The target is a copper chaperone from Ignavibacteria bacterium.

Target sequence: MKTVLFLIDGMTCHHCVKAVESALKSIGIDNYSVQIGSASVTFDENLLDEETIAAAIEDEGYKVISTQVELGDLDDFQM

Starting nanobody, numbered sequentially along the chain: QVQLVESGGGLVQPGGSLRLSCVASGFTLSNTLDNWFRQAPGKEREFVAGVLSDTGKTYYADSVKGRFTVSRDDAKNTVYLQMNSLKPEDTGVYYCKRLDFESKTALWGQGTQVTVSS

Here is the predicted structure of the unmutated complex.
Amino acid sequence: MKTVLFLIDGMTCHHCVKAVESALKSIGIDNYSVQIGSASVTFDENLLDEETIAAAIEDEGYKVISTQVELGDLDDFQM
Amino acid sequence: QVQLVESGGGLVQPGGSLRLSCVASGFTLSNTLDNWFRQAPGKEREFVAGVLSDTGKTYYADSVKGRFTVSRDDAKNTVYLQMNSLKPEDTGVYYCKRLDFESKTALWGQGTQVTVSS
Repeated sequence: MKTVLFLIDGMTCHHCVKAVESALKSIGIDNYSVQIGSASVTFDENLLDEETIAAAIEDEGYKVISTQVELGDLDDFQM
Repeated sequence: QVQLVESGGGLVQPGGSLRLSCVASGFTLSNTLDNWFRQAPGKEREFVAGVLSDTGKTYYADSVKGRFTVSRDDAKNTVYLQMNSLKPEDTGVYYCKRLDFESKTALWGQGTQVTVSS
């Protein structure tokens, strides 16, 4: 499993968050955290790739500005 | 035995067109994400395009938008990549990949060479 932070331009409201969440679900992602301006996505890198995920986010009309691979499982620490 | 086999690669001049095919043998799936990837010599494999089987929704890398079209023929269990306005930077080995959502597995083809050169 790999966790990637996507910085996303064009997300200005709560409806934008729901749209990105739906796009992630449609390509089989079930472990994500989406906020205005970003999405943290955990996925199996043997099944999916960050470019496919970025393409799904951008299909909603947003732009992925950058990505950053995160080390470890951040959910365990409740930070 | 389940396999993906790519075909349709070749040598083409800049501005030309090719159509790649990816045939899946062994069974028909209704819930897949089918992707095309490419790899140029000395570079990492990169995403090109993808299509969802249940909705037909398509996705493209920025570098190919407007030039490439991915599609499916469910009766033939085949995924196509129509490549138009080809550029030398499109040169590489093109692979198809099928993600099966139910079995949580990914299959890769062996690849087909595309060379865009004058």

Every structure and change in binding described here is computed, not measured.

## Trial 1

Binder Leu33 in CDR1 rests against target Ile27, and binder Thr105 in CDR3 grazes target Leu47. Before I order p.Leu33Val with p.Thr105Ser, does the pair hurt binding?

Prediction: Yes, binding suffers badly, and the starting design remains the running best. The variant has no reliable pose. Both side chains lose a carbon, which may loosen nonpolar packing.

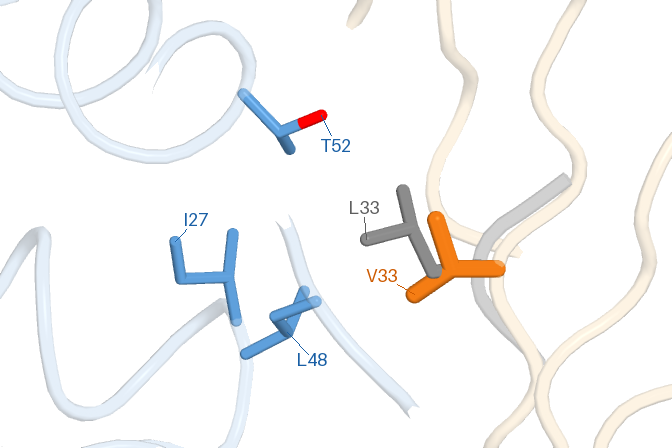
Binder p.Leu33Val, overlaid on the earlier pose near target Ile27, Leu48 and Thr52, with the old side chain gray, the new orange and target residues blue. Dashes in these pictures mark polar contacts in a single prediction; the text counts only contacts that most of the models share.

## Trial 2

Binder Leu52 in CDR2 brushes target Ser26, while binder Phe101 in CDR3 covers target Ile27 and Gly28. Does p.Leu52Ser with p.Phe101Trp improve binding, or is it a liability?

Prediction: It is a serious liability, and no convincing complex emerges. Serine may supply too little nonpolar surface, or tryptophan too much bulk.

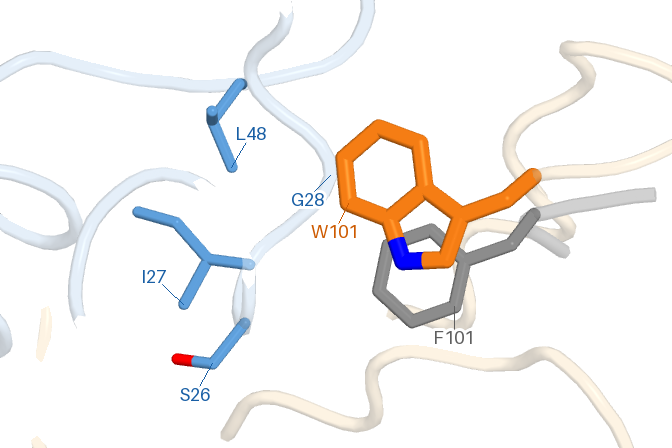
Binder p.Phe101Trp beside target Ser26, Ile27, Gly28 and Leu48.

## Trial 3

In the binder's CDR3, Leu99 lies against target Leu47 and Leu48, and Phe101 against target Ile27 and Gly28. Do p.Leu99Ile and p.Phe101Leu make a weaker binder?

Prediction: No, binding is about the same, and neither replacement is kept. Ile99 holds both target leucines, while Leu101 retains only target Ile27. Binder Lys104 gains a hydrogen bond to the target's Gly28 backbone, a salt bridge with its Asp30 and packing against its Leu47, which binder Ala106 releases. Gains and losses may cancel.

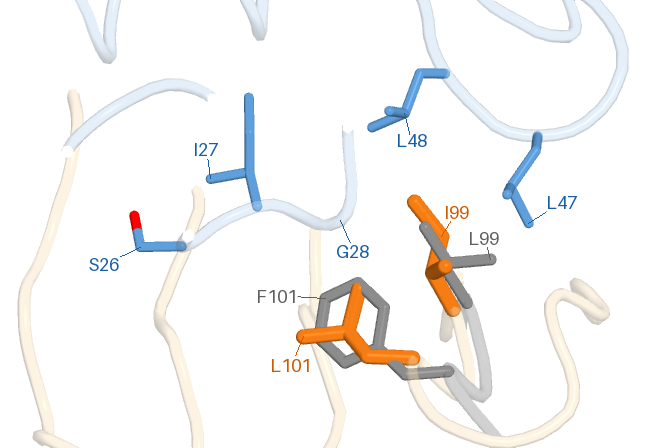
Binder p.Leu99Ile and p.Phe101Leu beside target Ile27, Gly28, Leu47 and Leu48.

## Trial 4

Binder Leu52 and Lys104 only skim target Ser26 and Leu47, respectively. Would I regret ordering p.Leu52Gln with p.Lys104Tyr?

Prediction: Probably, as modelled binding is much worse. The pose is uncertain, so contacts cannot show whether the polar glutamine or the bulky tyrosine is responsible.

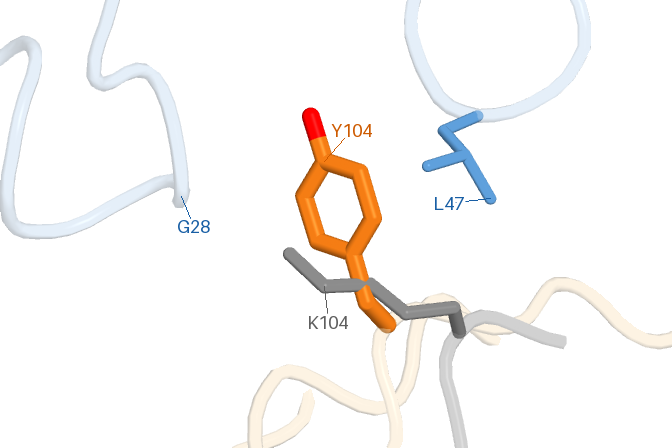
Binder p.Lys104Tyr beside target Gly28 and Leu47.

## Trial 5

Binder Tyr59 in CDR2 spans the target's helical residues Ile27, Ala55, Ala56 and Asp59. Binder Lys97 in CDR3 hydrogen-bonds to the target's Leu47 backbone. Which binds more tightly, the variant with p.Tyr59Asn and p.Lys97Trp or the running best?

Prediction: The running best, by far. The variant cannot be placed reliably. Asparagine lacks the broad ring and tryptophan lacks the charged amino group, so either could remove an anchor.

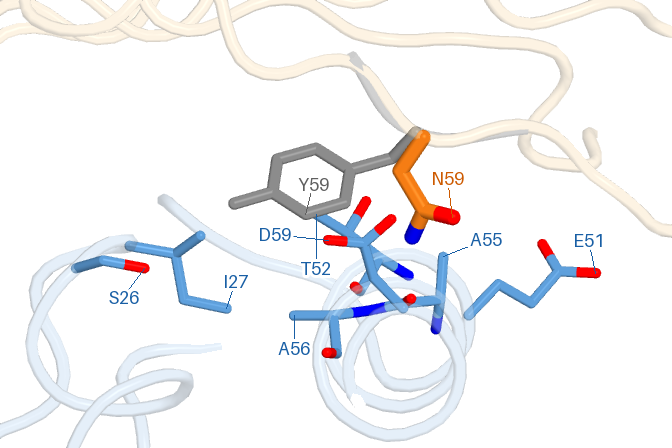
Binder p.Tyr59Asn, overlaid on the earlier pose near target Ile27, Ala55, Ala56 and Asp59.

## Trial 6

Binder Ser30 in CDR1 has no lasting target contact, and binder Phe101 sits against target Ile27 and Gly28. Before p.Ser30Gly and p.Phe101Tyr go on the order sheet, do they hurt binding?

Prediction: No, they help, and both enter the running best. Tyr101 keeps the ring's packing and adds a hydrogen bond to the target's Ile27 backbone, while Gly30 stays out of contact. Binder Tyr59 gains a hydrogen bond to target Ser26, and binder Lys97 a salt bridge with target Asp49. Binder Glu46 is no longer near the like-charged target Glu51, and binder Lys57 stops packing against target Asp59. The added hydroxyl is a plausible cause, though glycine may also alter CDR1.

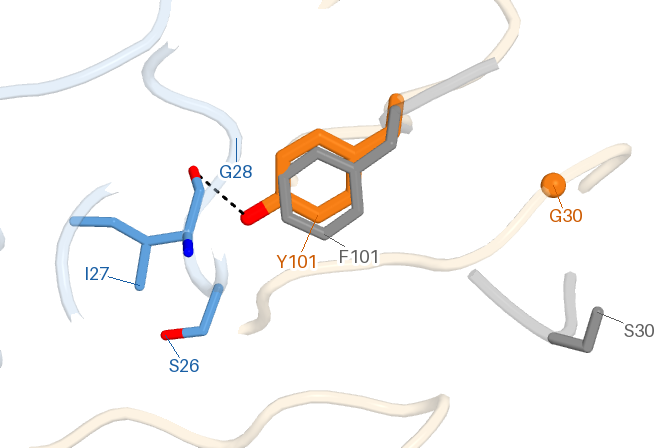
Binder p.Phe101Tyr and p.Ser30Gly with target Ser26, Ile27 and Gly28.

## Trial 7

In the binder's CDR1, Asn31 has no consistent partner and Asn35 hydrogen-bonds to target Thr52. Are p.Asn31Arg and p.Asn35Gln an improvement or a liability?

Prediction: They improve binding, and both are carried forward. Arg31 hydrogen-bonds to the target's Ser26 backbone, and Gln35 keeps the bond to target Thr52. The bonds just gained by binder Tyr59 and Lys97 disappear, and binder Glu46 again approaches target Glu51. Arginine's longer reach may explain the gain, but glutamine could contribute.

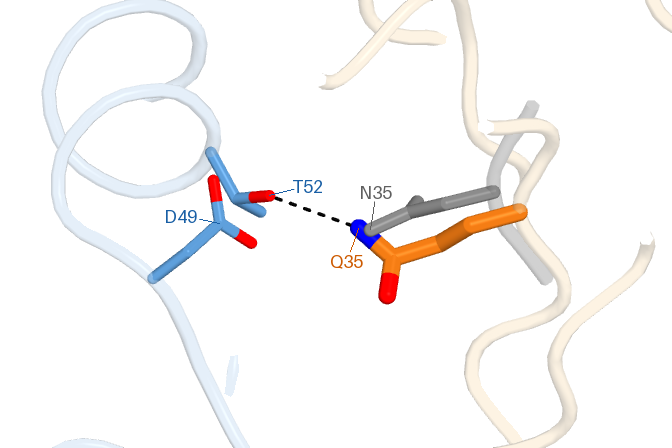
Binder p.Asn35Gln beside target Asp49 and Thr52.

## Trial 8

Binder Tyr59 contacts target Ile27, Ala55, Ala56 and Asp59, and binder Leu99 meets target Leu47 and Leu48. Do p.Tyr59Phe and p.Leu99Lys weaken binding?

Prediction: Yes, greatly, leaving no dependable pose. Placing a charge against two leucines is probably costly, and losing the tyrosine hydroxyl may add to that.

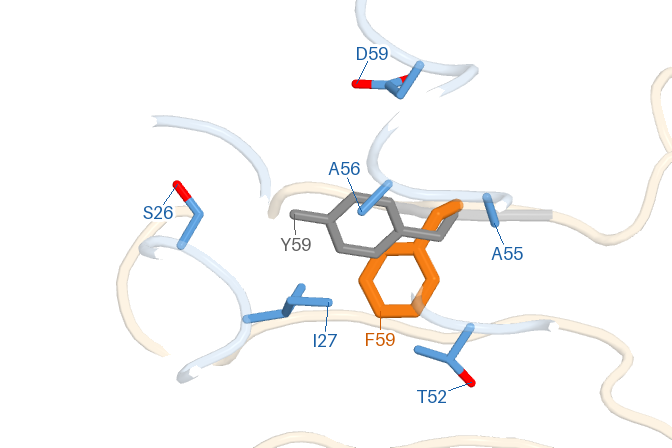
Binder p.Tyr59Phe, overlaid on the earlier pose near target Ile27, Ala55, Ala56 and Asp59.

## Trial 9

Binder Gln35 hydrogen-bonds to target Thr52. Binder Tyr101 covers target Ile27 and Gly28 and bonds to the former's backbone. Is p.Gln35Leu with p.Tyr101Asn an order I would regret?

Prediction: Probably, since expected binding falls sharply and the binder's placement is unclear. Leucine's side chain cannot hydrogen-bond and asparagine offers little packing surface, so either may be to blame.

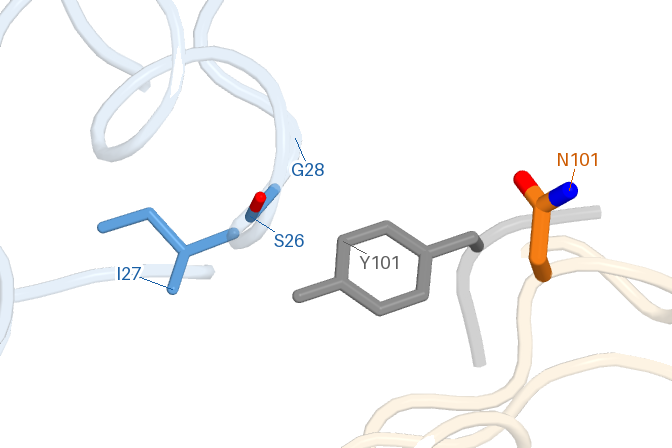
Binder p.Tyr101Asn, overlaid on the earlier pose near target Ser26, Ile27 and Gly28.

## Trial 10

Binder Thr58 in CDR2 grazes target Asp59, while binder Tyr101 engages target Ile27 and Gly28. Compare the variant carrying p.Thr58Ala and p.Tyr101Lys with the running best: which binds more tightly?

Prediction: The running best, by a wide margin. Ala58 still grazes target Asp59. Lys101 keeps the packing, but its hydrogen bond moves from the backbone of target Ile27 to that of Ser26, which binder Arg31 releases. Binder Ala106 also loses target Leu47. Binder Leu33 and Leu52 gain packing against target Ile27, and binder Tyr59 bonds to target Ser26. These additions apparently cannot compensate, perhaps because a flexible, charged chain substitutes poorly for a ring.

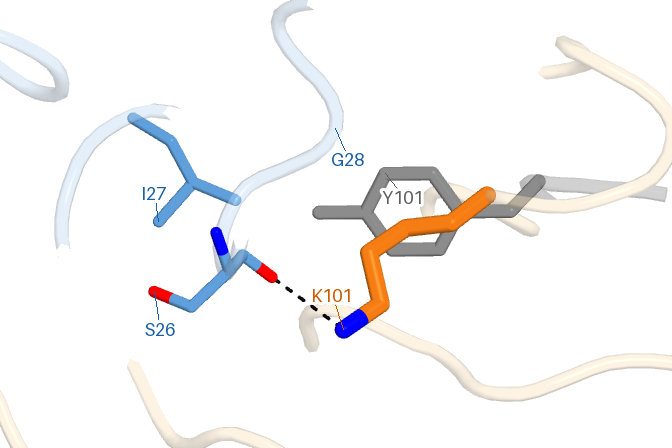
Binder p.Tyr101Lys beside target Ser26, Ile27 and Gly28.

## Trial 11

In the running best, Leu52 presses against target Ser26, and Tyr101 covers target Ile27 and Gly28 while bonding to the backbone. Before I order p.Leu52Gly with p.Tyr101Phe, does the pair harm binding?

Prediction: Yes, severely, and no trustworthy pose remains. Glycine removes a side chain and may loosen CDR2, while phenylalanine gives up a hydrogen-bonding hydroxyl.

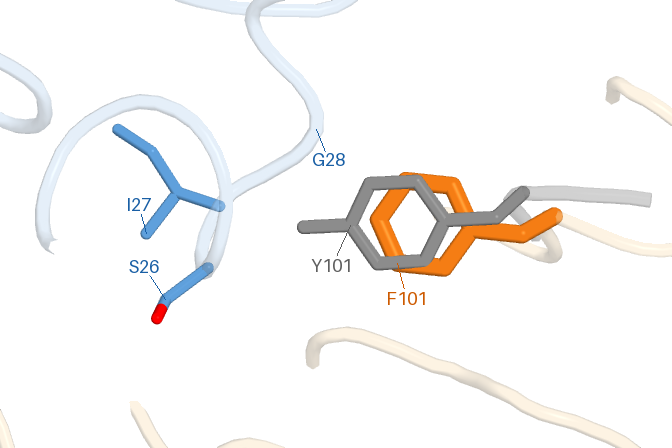
Binder p.Tyr101Phe, overlaid on the earlier pose near target Ser26, Ile27 and Gly28.

## Trial 12

Binder Leu52 rests on target Ser26, and binder Thr105 lightly touches target Leu47. Does p.Leu52Gly with p.Thr105Val help binding, or is it a liability?

Prediction: It is a major liability, again without a settled pose. Gly52 is shared with the previous trial, which makes it the likelier cause, although it is never tested alone.

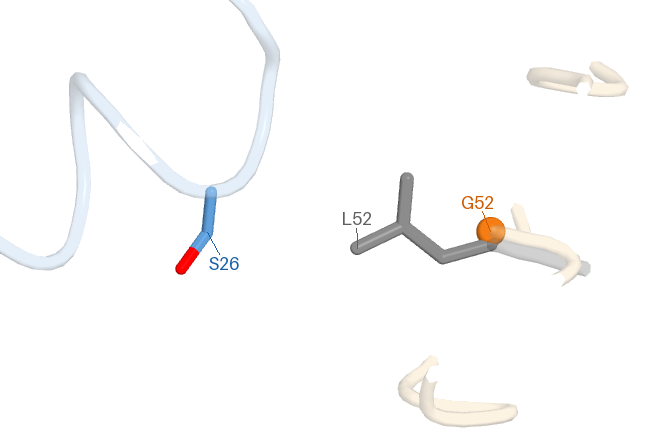
Binder p.Leu52Gly, overlaid on the earlier pose near target Ser26.

## Trial 13

In the binder's CDR3, Ser103 makes no persistent contact and Lys104 just reaches target Leu47. Do p.Ser103Glu and p.Lys104Arg make this a weaker binder?

Prediction: No, a stronger one, and both join the running best. Arg104 packs against target Leu47, perhaps because its flat guanidinium group offers more surface than lysine's tip. Glu103 finds no stable target partner, but could affect the loop indirectly.

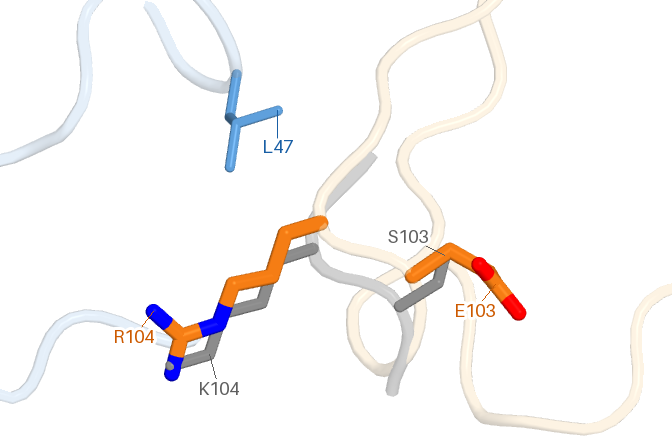
Binder p.Lys104Arg and p.Ser103Glu with target Leu47.

## Trial 14

Binder Gln35 bonds to target Thr52, and binder Leu52 now only brushes target Ser26. Would I regret ordering p.Gln35Thr with p.Leu52Thr?

Prediction: Probably, because computed binding is far poorer and the pose is unresolved. Threonine may be too short for the hydrogen bond at binder position 35, or a poor match for leucine's shape at 52.

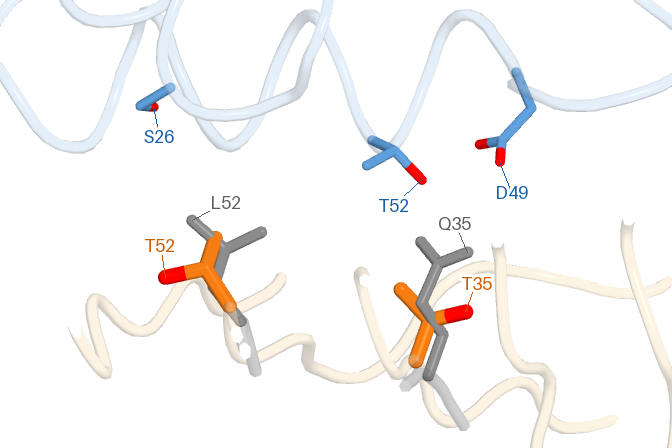
Binder p.Gln35Thr and p.Leu52Thr beside target Ser26, Asp49 and Thr52.

## Trial 15

Binder Leu52 skims target Ser26, and binder Lys97 bonds to the target's Leu47 backbone. Which holds the target more tightly, the running best or the variant with p.Leu52Tyr and p.Lys97Leu?

Prediction: The running best, by a long way. No clear pose emerges for the variant. Leu97 cannot supply lysine's hydrogen bond or its charge near target Asp49, and Tyr52 may crowd its surroundings.

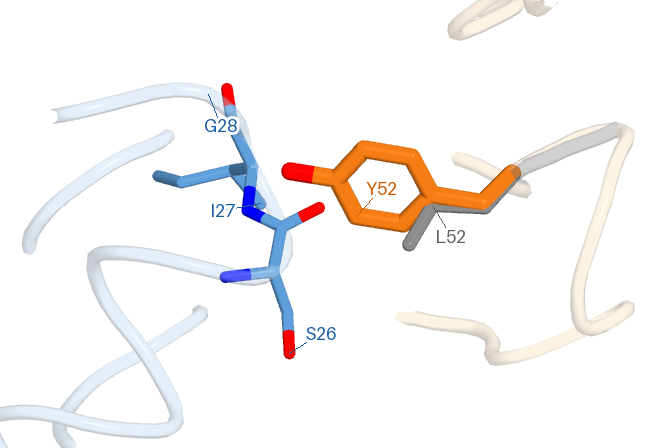
Binder p.Leu52Tyr, overlaid on the earlier pose near target Ser26, Ile27 and Gly28.

## Trial 16

Binder Leu52 has slight contact with target Ser26, and binder Leu99 nestles against target Leu47 and Leu48. Does p.Leu52Tyr with p.Leu99Trp improve binding or impair it?

Prediction: It impairs binding greatly, and the binder adopts a different pose. Tyr52 contacts target Leu7 and Gln68 and hydrogen-bonds to target Ser66, while Trp99 meets target Leu5, Gln35 and Ser40. The move suggests that the original site cannot accommodate one or both rings.

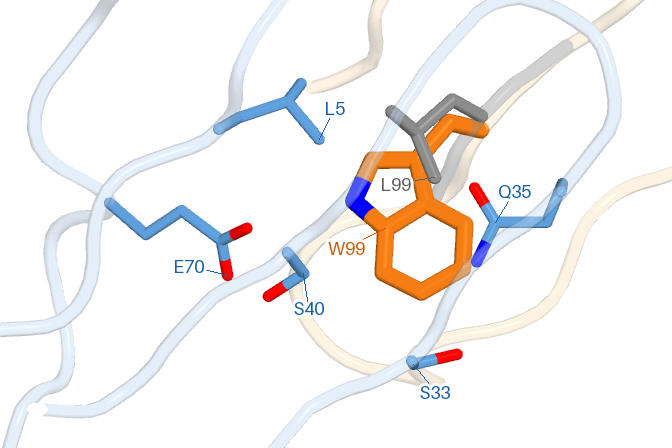
Binder p.Leu99Trp near target Leu5, Gln35 and Ser40, with the earlier binder overlaid on the variant's pose.

## Trial 17

Binder Tyr59 lies across target Ile27, Ala55 and Ala56, and binder Leu99 across target Leu47 and Leu48. Do p.Tyr59Phe and p.Leu99Val make a weaker binder?

Prediction: Yes, weaker, and the running best stands. Phe59 touches target Ile27, Thr52, Ala55 and Asp59 but not Ala56, and Val99 reaches only target Leu47. Binder Leu52 gains packing against target Ile27, and binder Lys57 a salt bridge with target Glu60. Valine's shorter reach or the missing hydroxyl may outweigh those gains. Trial 8 also carries Phe59 and fares far worse, hinting that binder position 99 tolerates shortening better than charge.

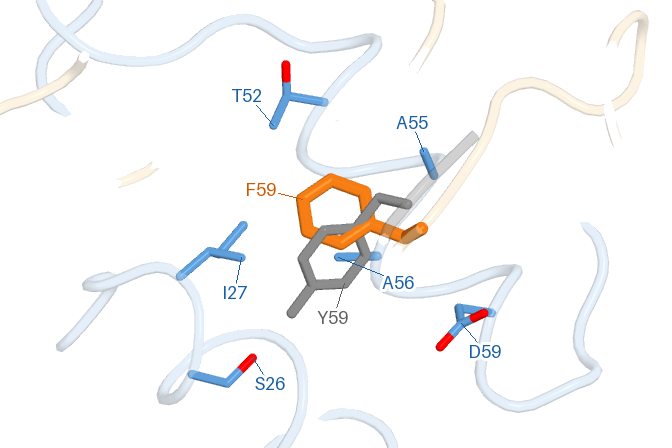
Binder p.Tyr59Phe beside target Ile27, Thr52, Ala55, Ala56 and Asp59.

## What the target wants

The overall best comes from trial 13 and is predicted to bind far better than the start. It carries p.Ser30Gly, p.Asn31Arg, p.Asn35Gln, p.Phe101Tyr, p.Ser103Glu and p.Lys104Arg.

Final sequence: QVQLVESGGGLVQPGGSLRLSCVASGFTLGRTLDQWFRQAPGKEREFVAGVLSDTGKTYYADSVKGRFTVSRDDAKNTVYLQMNSLKPEDTGVYYCKRLDYEERTALWGQGTQVTVSS

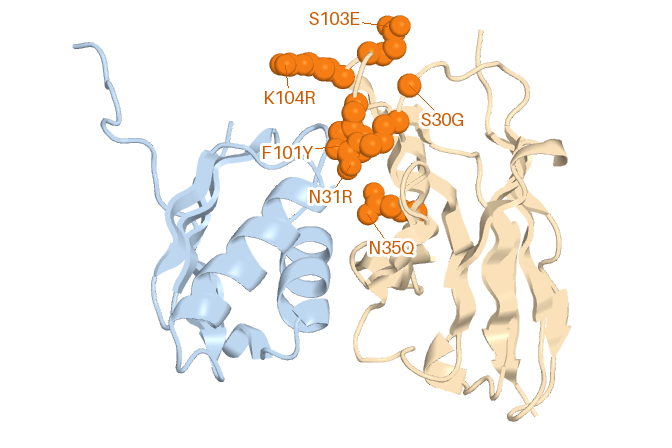
The whole final complex, with the target pale blue, the binder pale orange and side chains that differ from the start as orange spheres.

The predictions favor a binder that covers two largely nonpolar patches. Target Leu47 and Leu48 suit a medium aliphatic side chain at binder position 99, leucine or perhaps isoleucine, with binder Arg104 and Ala106 also against target Leu47. Around target Ile27, Ala55 and Ala56, tyrosines are favored at binder positions 59 and 101. The binder's untested framework residues add support, Phe37 against target Asp49 and Phe47 against target Glu51, Thr52 and Ala55.

Around that packing, the predictions favor hydrogen-bond donors: binder Arg31, Tyr101 and Lys97 reach the target backbone at Ser26, Ile27 and Leu47, respectively. An amide at binder position 35 suits target Thr52, and binder Lys57 pairs with target Asp59.

The predictions disfavor variants that put charge, a large ring or a shorter chain at binder position 99, place asparagine or lysine at 101, or give up Tyr59, Lys97 or the amide at 35. Every variant replacing binder Leu52 also fares far worse, which its modest contact does not explain. Because all replacements come in pairs, these preferences for single positions remain inferences.